User: A histidine stands among a cluster of leucines at this site on a SnoaL-like polyketide cyclase from Actinomycetes. What suits a nanobody there?

Target: MPTPAEARRLVHHFTEAFNTGNLAHLDECIAEDYVQHNPDVPPGRAGLRGTVTRWRSFVTDLRVHADDVIAGEQRVVARLTVTGRQTGPLLGLPVTGRSFSLGIIDIWRIADGRFAEHWDEMDLLGLHRQLGLLPDRPESAR

Starting nanobody: QVQLVETGGGLVQPGGSLRLSCTASGFSSNYHLLTWYRQAPGKQRELVAVIYARLGIINYTDSVRGRFTISRDNTKNMVYLQMNSLKPEDTAVYYCNVGWNDSWGQGTQVTVSS

Backbone model:
Amino acid sequence: MPTPAEARRLVHHFTEAFNTGNLAHLDECIAEDYVQHNPDVPPGRAGLRGTVTRWRSFVTDLRVHADDVIAGEQRVVARLTVTGRQTGPLLGLPVTGRSFSLGIIDIWRIADGRFAEHWDEMDLLGLHRQLGLLPDRPESAR
Amino acid sequence: QVQLVETGGGLVQPGGSLRLSCTASGFSSNYHLLTWYRQAPGKQRELVAVIYARLGIINYTDSVRGRFTISRDNTKNMVYLQMNSLKPEDTAVYYCNVGWNDSWGQGTQVTVSS
């Protein structure tokens, strides 16, 4: 069971990979065979390295802040805020140059002192609205 | 690396219909974010339609709402855009995208003129 201090250390490495571009942080916190449940992200530590590189390339002044870190039974949950200015085709979106603040909930399973498995939820609808790409009136899929 | 192939474009009269198809090949067969964009000559690429599949939410840009329908076929990794009641201002090259992919296919030309 991770201690609160251990959970914060792992999340710190995770966020610092995004904030600094030093991907060695991922070696400290991410298992090589990292199981990814976000189907839009490639599997493994290698997939996450690519994700970090892509976000840093497309977002100017990228900042990832952990607002809450919660340690549970072989689980870590982080409530993150991601900010920056969209200056490349992030998620394939047209370049807008607009600033955004994106809320994310990350959930990890811990094994052998590293994040071994990952789930997330992102406010992508809110992101699209902040970038001025869609009106405020969504509809449910059938 | 995701490879995207758009098909189904063509020349159509105002009021007509077209159905665009997109084949996405890559590391996943069940993307949670599926999009269509278009780019008219001399203009920036604009978002047309999006599926947030995990949330059960679909959204459209206002100019196509009620006329266009985005959908997918997970068994064939296909994304569709049904375009009804086409107008001359819908003339553009149409592009799809999936997931976090930051590359583009060649697109498919839609031309609406009498």

Advisor: Every structure and outcome here comes from evaluating modelled interfaces, and none is measured. Numbering runs sequentially along each chain, and each mutant is compared with the best design so far, the reference.

User: What happens with Ser29 to Phe in CDR1 and Trp100 to Phe in CDR3?

Advisor: The starting design has no reliable placement, so its contacts are unknown. Predicted binding is weaker. The mutant cannot be placed either, leaving the cause open.

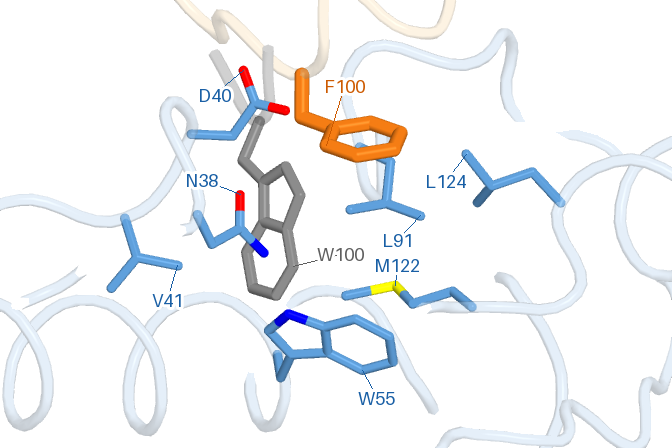
Trp100 to Phe near target Asn38, Asp40 and Leu91, with the old side chain gray, the new one orange and target residues blue. Dashes in these pictures mark polar contacts in a single prediction; only those that persist from model to model count as bonds in the text.

User: And Val50 to Tyr, Ile57 to His and Asn59 to Phe, all in CDR2?

Advisor: Again the original contacts are unknown. This mutant underperforms in silico, with no dependable structure to explain why.

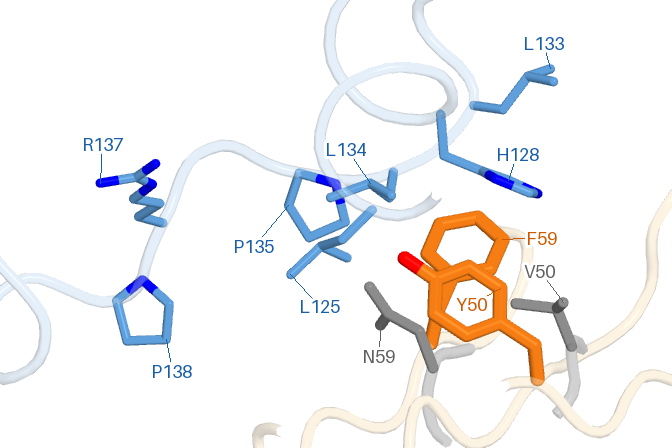
Asn59 to Phe and Val50 to Tyr, with target His128, Leu133 and Leu134.

User: What about Tyr31 to His in CDR1 with Asn59 to Tyr?

Advisor: Neither old residue has known partners. Predicted affinity rises, making this the reference. A credible pose emerges, with His31 hydrogen-bonding to target Asp40 and Tyr59 resting against target Leu134 and Pro135. Either the polar pairing or the hydrophobic contact could be responsible.

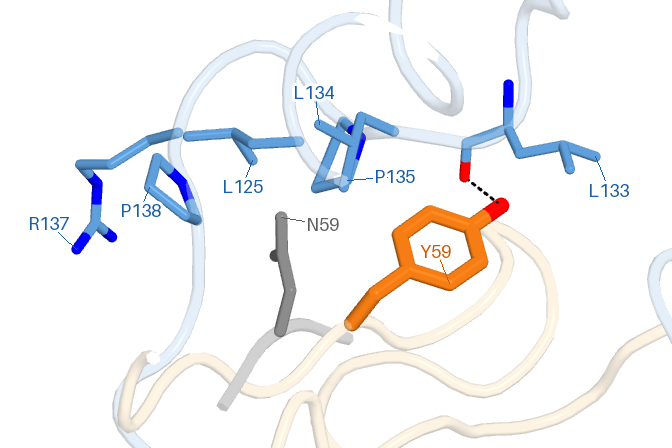
Asn59 to Tyr, with target Leu134 and Pro135.

User: Suppose Tyr59 returns to Asn, alongside Trp100 to Tyr and Asp102 to Trp in CDR3?

Advisor: Tyr59 covers that leucine and proline, Trp100 lies against target Asn38, Asp40, Val41, Leu91 and Met122, and Asp102 forms a salt bridge with target Arg54. Predicted binding is far weaker. The pose becomes uncertain, perhaps partly because the charge pair is gone.

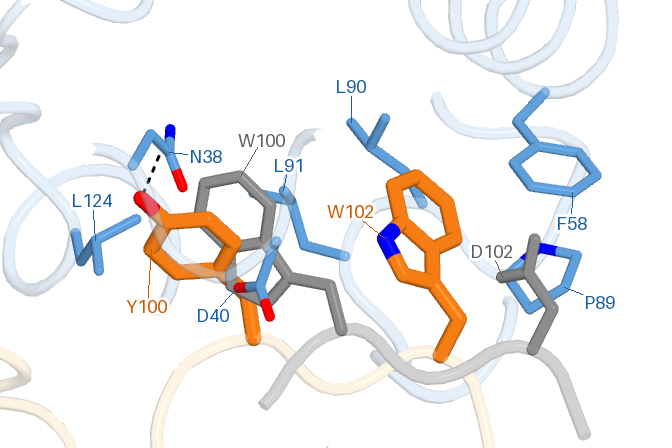
Trp100 to Tyr and Asp102 to Trp, with target Asn38, Phe58 and Leu91.

User: How does Asn101 to Ser fare alone?

Advisor: This CDR3 asparagine has no consistent target partner. Predicted affinity falls, and the binder loses its clear placement. The contacts do not explain this.

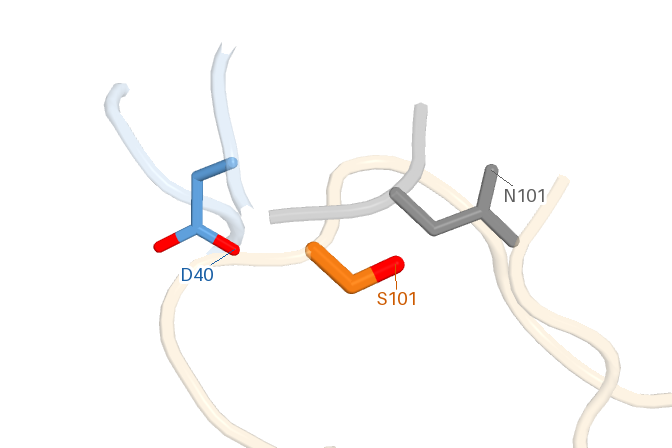
Asn101 to Ser, with target Asp40.

User: And Asp102 to Trp alone?

Advisor: Asp102 pairs with target Arg54. The mutant underperforms in silico and has no trustworthy pose. This isolated replacement suggests that the arginine favors a negative partner over a bulky neutral ring.

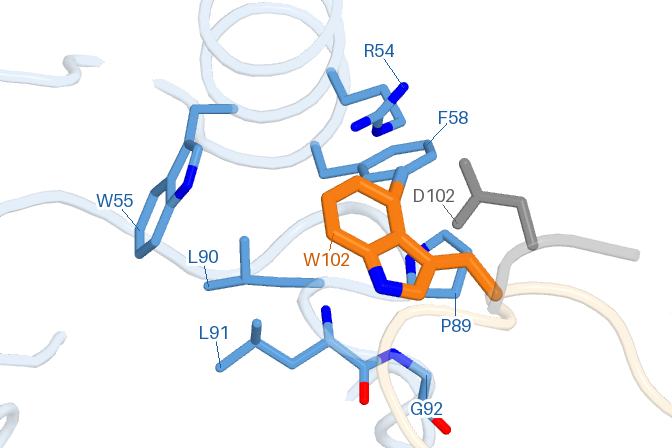
Asp102 to Trp, with target Arg54 and Phe58.

User: What of Ile57 to Thr with Asp102 to Glu?

Advisor: Ile57 only grazes target Leu125, Pro138, Glu139 and Ala141, while Asp102 holds the salt bridge. Predicted binding is far stronger, and both replacements carry forward.

Glu102 keeps the bridge and also reaches target Phe58, plausibly through its extra methylene, while Thr57 makes no lasting contact. Elsewhere, binder Ser28 meets target Pro39 and binder His32 hydrogen-bonds to target Asp120. Binder Ile58 loses a backbone hydrogen bond to target Glu139, and Trp100 leaves target Val41. The longer acid is an appealing explanation, but neither replacement is isolated.

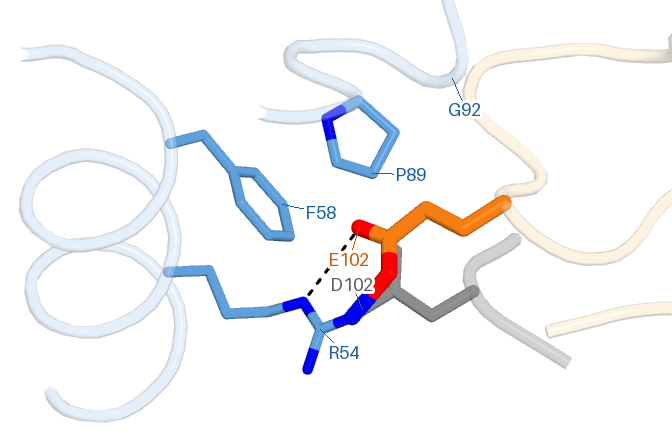
Asp102 to Glu, with target Arg54 and Phe58.

User: How about Ser28 to Lys in CDR1 and Gly99 to Leu in CDR3?

Advisor: Ser28 touches target Pro39, and Gly99 brushes target Asp40 and Leu91. Predicted affinity falls sharply. No convincing pose remains, possibly because the larger side chains crowd these target loops.

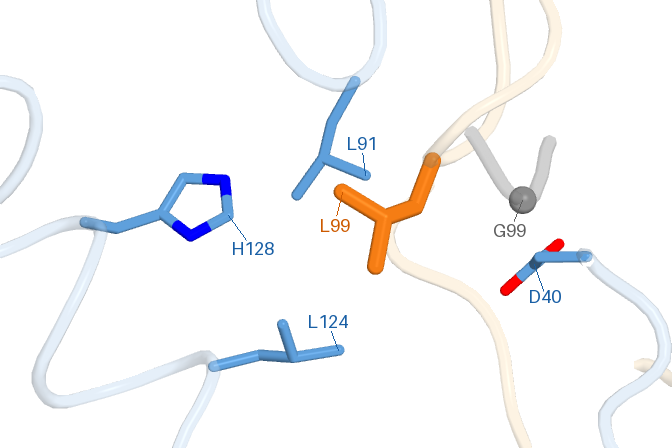
Gly99 to Leu, with target Asp40 and Leu91.

User: And Ser28 to Ala, Gly99 to Ser and, in the binder's CDR2, Arg54 to Gln?

Advisor: Ser28 and Gly99 sit as before. Binder Arg54 forms salt bridges with target Asp120 and Glu121, bonding to the former's backbone and lying against the latter. The mutant underperforms badly in silico, with its placement unresolved. Losing a positive charge beside two acids is a likely cost, though the other replacements may contribute.

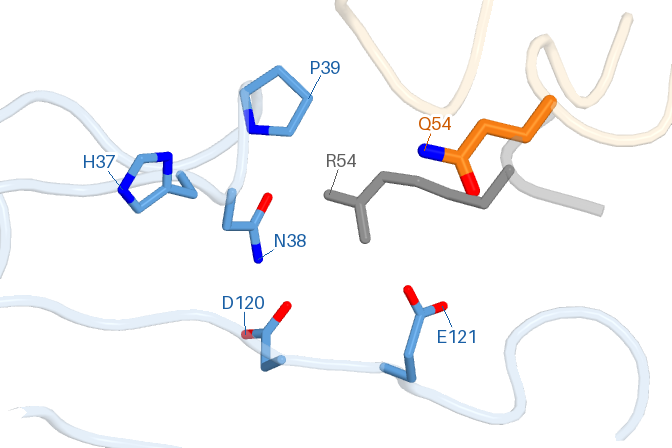
Binder Arg54 to Gln, with target Asp120 and Glu121.

User: What does His32 to Arg do in CDR1?

Advisor: His32 hydrogen-bonds to target Asp120 and touches target Leu124. Predicted binding is stronger, so Arg32 joins the reference. It nestles against target Asn38 and Asp120, making both a salt bridge with Asp120 and a hydrogen bond to its backbone. Binder Arg54 gives up those two bonds, and Ser28 leaves target Pro39. The benefit may come from each target acid now having its own arginine.

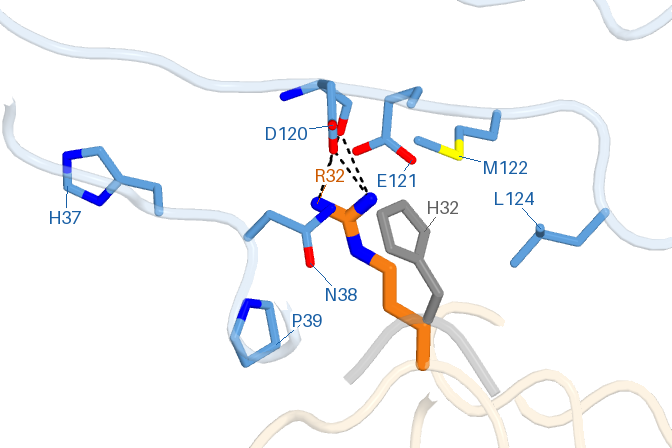
His32 to Arg, with target Asn38, Asp120 and Glu121.

User: Then what about Arg32 to Ile, binder Arg54 to Lys and Gly99 to His?

Advisor: The arginines pair with target Asp120 and Glu121 respectively, and Gly99 skims target Asp40 and Leu91. Predicted affinity falls steeply, and no pose is dependable. Isoleucine cannot keep a salt bridge, and histidine may be too large at 99, but their effects cannot be separated.

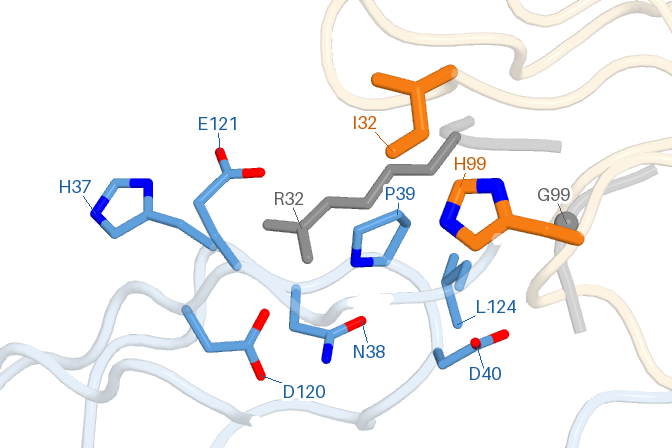
Arg32 to Ile and Gly99 to His, with target Asp40 and Asp120.

User: And His31 to Asn, Tyr52 to Trp in CDR2 and binder Arg54 to Lys?

Advisor: His31 bonds to target Asp40, and binder Arg54 to target Glu121. Tyr52 lies among target Leu124, Leu125, His128 and Leu134, hydrogen-bonding to the histidine. Predicted binding is much weaker. Without a reliable pose, disruption at any of these three positions could explain it.

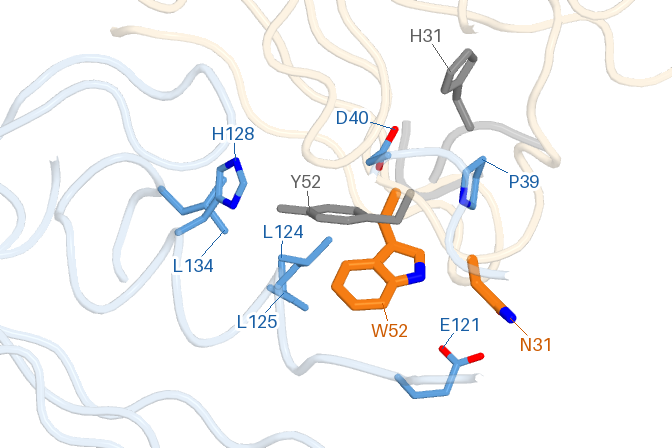
Tyr52 to Trp and His31 to Asn, with target Asp40, Leu125 and His128.

User: What follows from Ser29 to Val with Glu102 to Tyr?

Advisor: Ser29 has no regular partner, while Glu102 engages target Arg54 and Phe58. In silico, the mutant underperforms by a wide margin. The binder sits differently, with Tyr102's backbone bonding to target Asp40 and Val29 still unengaged. Losing the acid is again the likelier cause.

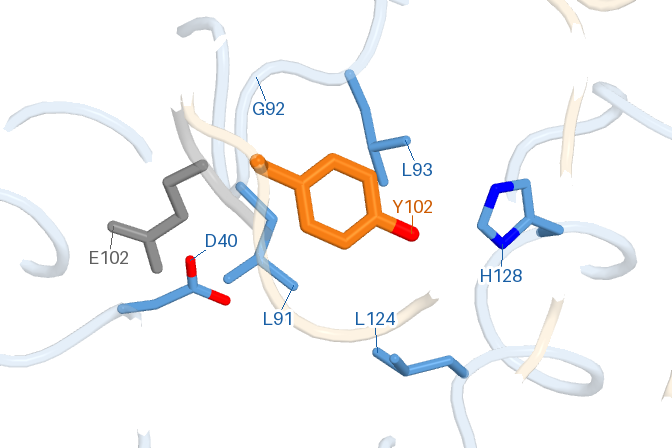
Glu102 to Tyr, with the old binder overlaid on the mutant's pose near target Asp40 and Leu91.

User: How do Leu33 to Ile in CDR1 and Tyr52 to Phe fare?

Advisor: Leu33 touches target Leu124 and His128, the histidine that Tyr52 bonds to. Predicted affinity falls. Phe52 keeps the packing but lacks the hydrogen bond, and Ile33 retains only Leu124. Binder Arg32 and Leu47 also lose packing against target Asp120 and Leu133 respectively. New contacts, from Ile58 to target Glu139 and from Tyr59 to target Arg129 and Pro135, apparently do not compensate. A looser hold on His128 is a plausible reason.

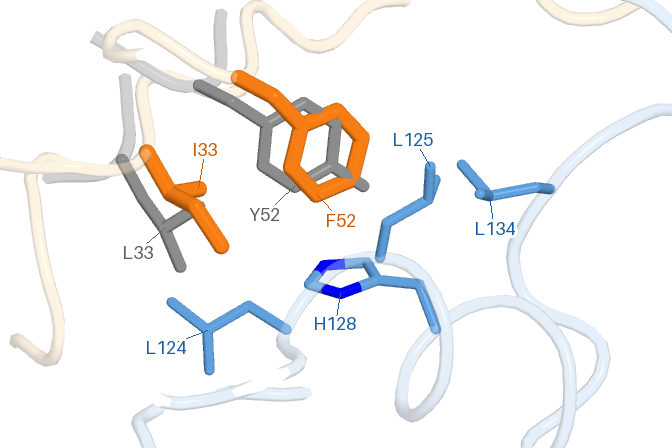
Tyr52 to Phe and Leu33 to Ile, with target Leu124 and His128.

User: What about Tyr59 to Asn, Trp100 to Tyr and Asn101 to Ser?

Advisor: Tyr59 now rests on target Leu125, Leu134 and Pro138. Trp100 contacts target Asn38, Asp40, Leu91 and Met122, its backbone bonding to Asp40, and Asn101 grazes target Gly92. This mutant outperforms the reference in silico and replaces it.

Tyr100 hydrogen-bonds to Asn38 and still lies against the other three, Asn59 keeps Leu134, and Ser101 still brushes Gly92. Target Asp40 gains packing from His31 and a bond from Arg32's backbone, and binder Asp62 meets target Pro135. Arg32 loses packing against target Asp120, as does Tyr52 against target Leu134. The rearranged polar network may help, but each replacement also appears in an earlier losing mutant, so context seems to matter.

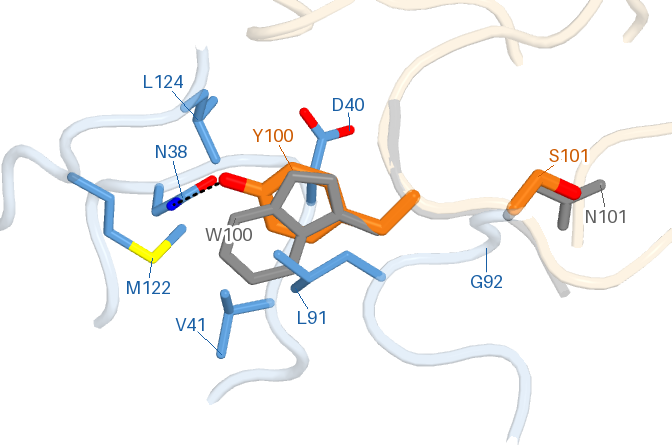
Trp100 to Tyr and Asn101 to Ser, with target Asn38, Asp40 and Gly92.

User: Which design is best overall?

Advisor: That last mutant, whose predicted binding is far stronger than the starting design's. It carries Tyr31 to His, His32 to Arg, Ile57 to Thr, Trp100 to Tyr, Asn101 to Ser and Asp102 to Glu.

Final nanobody: QVQLVETGGGLVQPGGSLRLSCTASGFSSNHRLLTWYRQAPGKQRELVAVIYARLGTINYTDSVRGRFTISRDNTKNMVYLQMNSLKPEDTAVYYCNVGYSESWGQGTQVTVSS

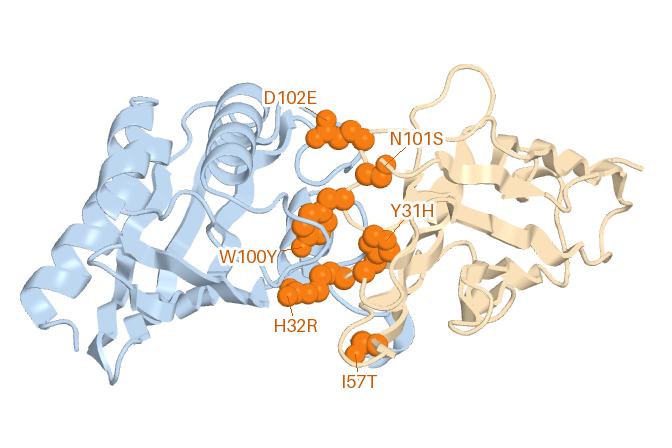
The final complex, with the target pale blue, the binder pale orange and side chains differing from the start as orange spheres.

User: So what does this target want from a binder?

Advisor: The predictions favor complementary charges around a hydrophobic patch: arginines at binder positions 32 and 54 for target Asp120 and Glu121, and glutamate at 102 for target Arg54 and Phe58. Binder Leu33 and Tyr52 cover the helix bearing target Leu124 and His128, with the tyrosine supplying a hydrogen bond, while framework Leu47 meets target Leu133 and Leu134. Hydrogen-bonding rings, His31 and Tyr100, suit target Asp40 and Asn38.

The predictions disfavor an aromatic in place of the acid at 102. Enlarging Gly99, replacing either binder arginine or altering Tyr52 also looks risky, although that evidence comes only from combined replacements.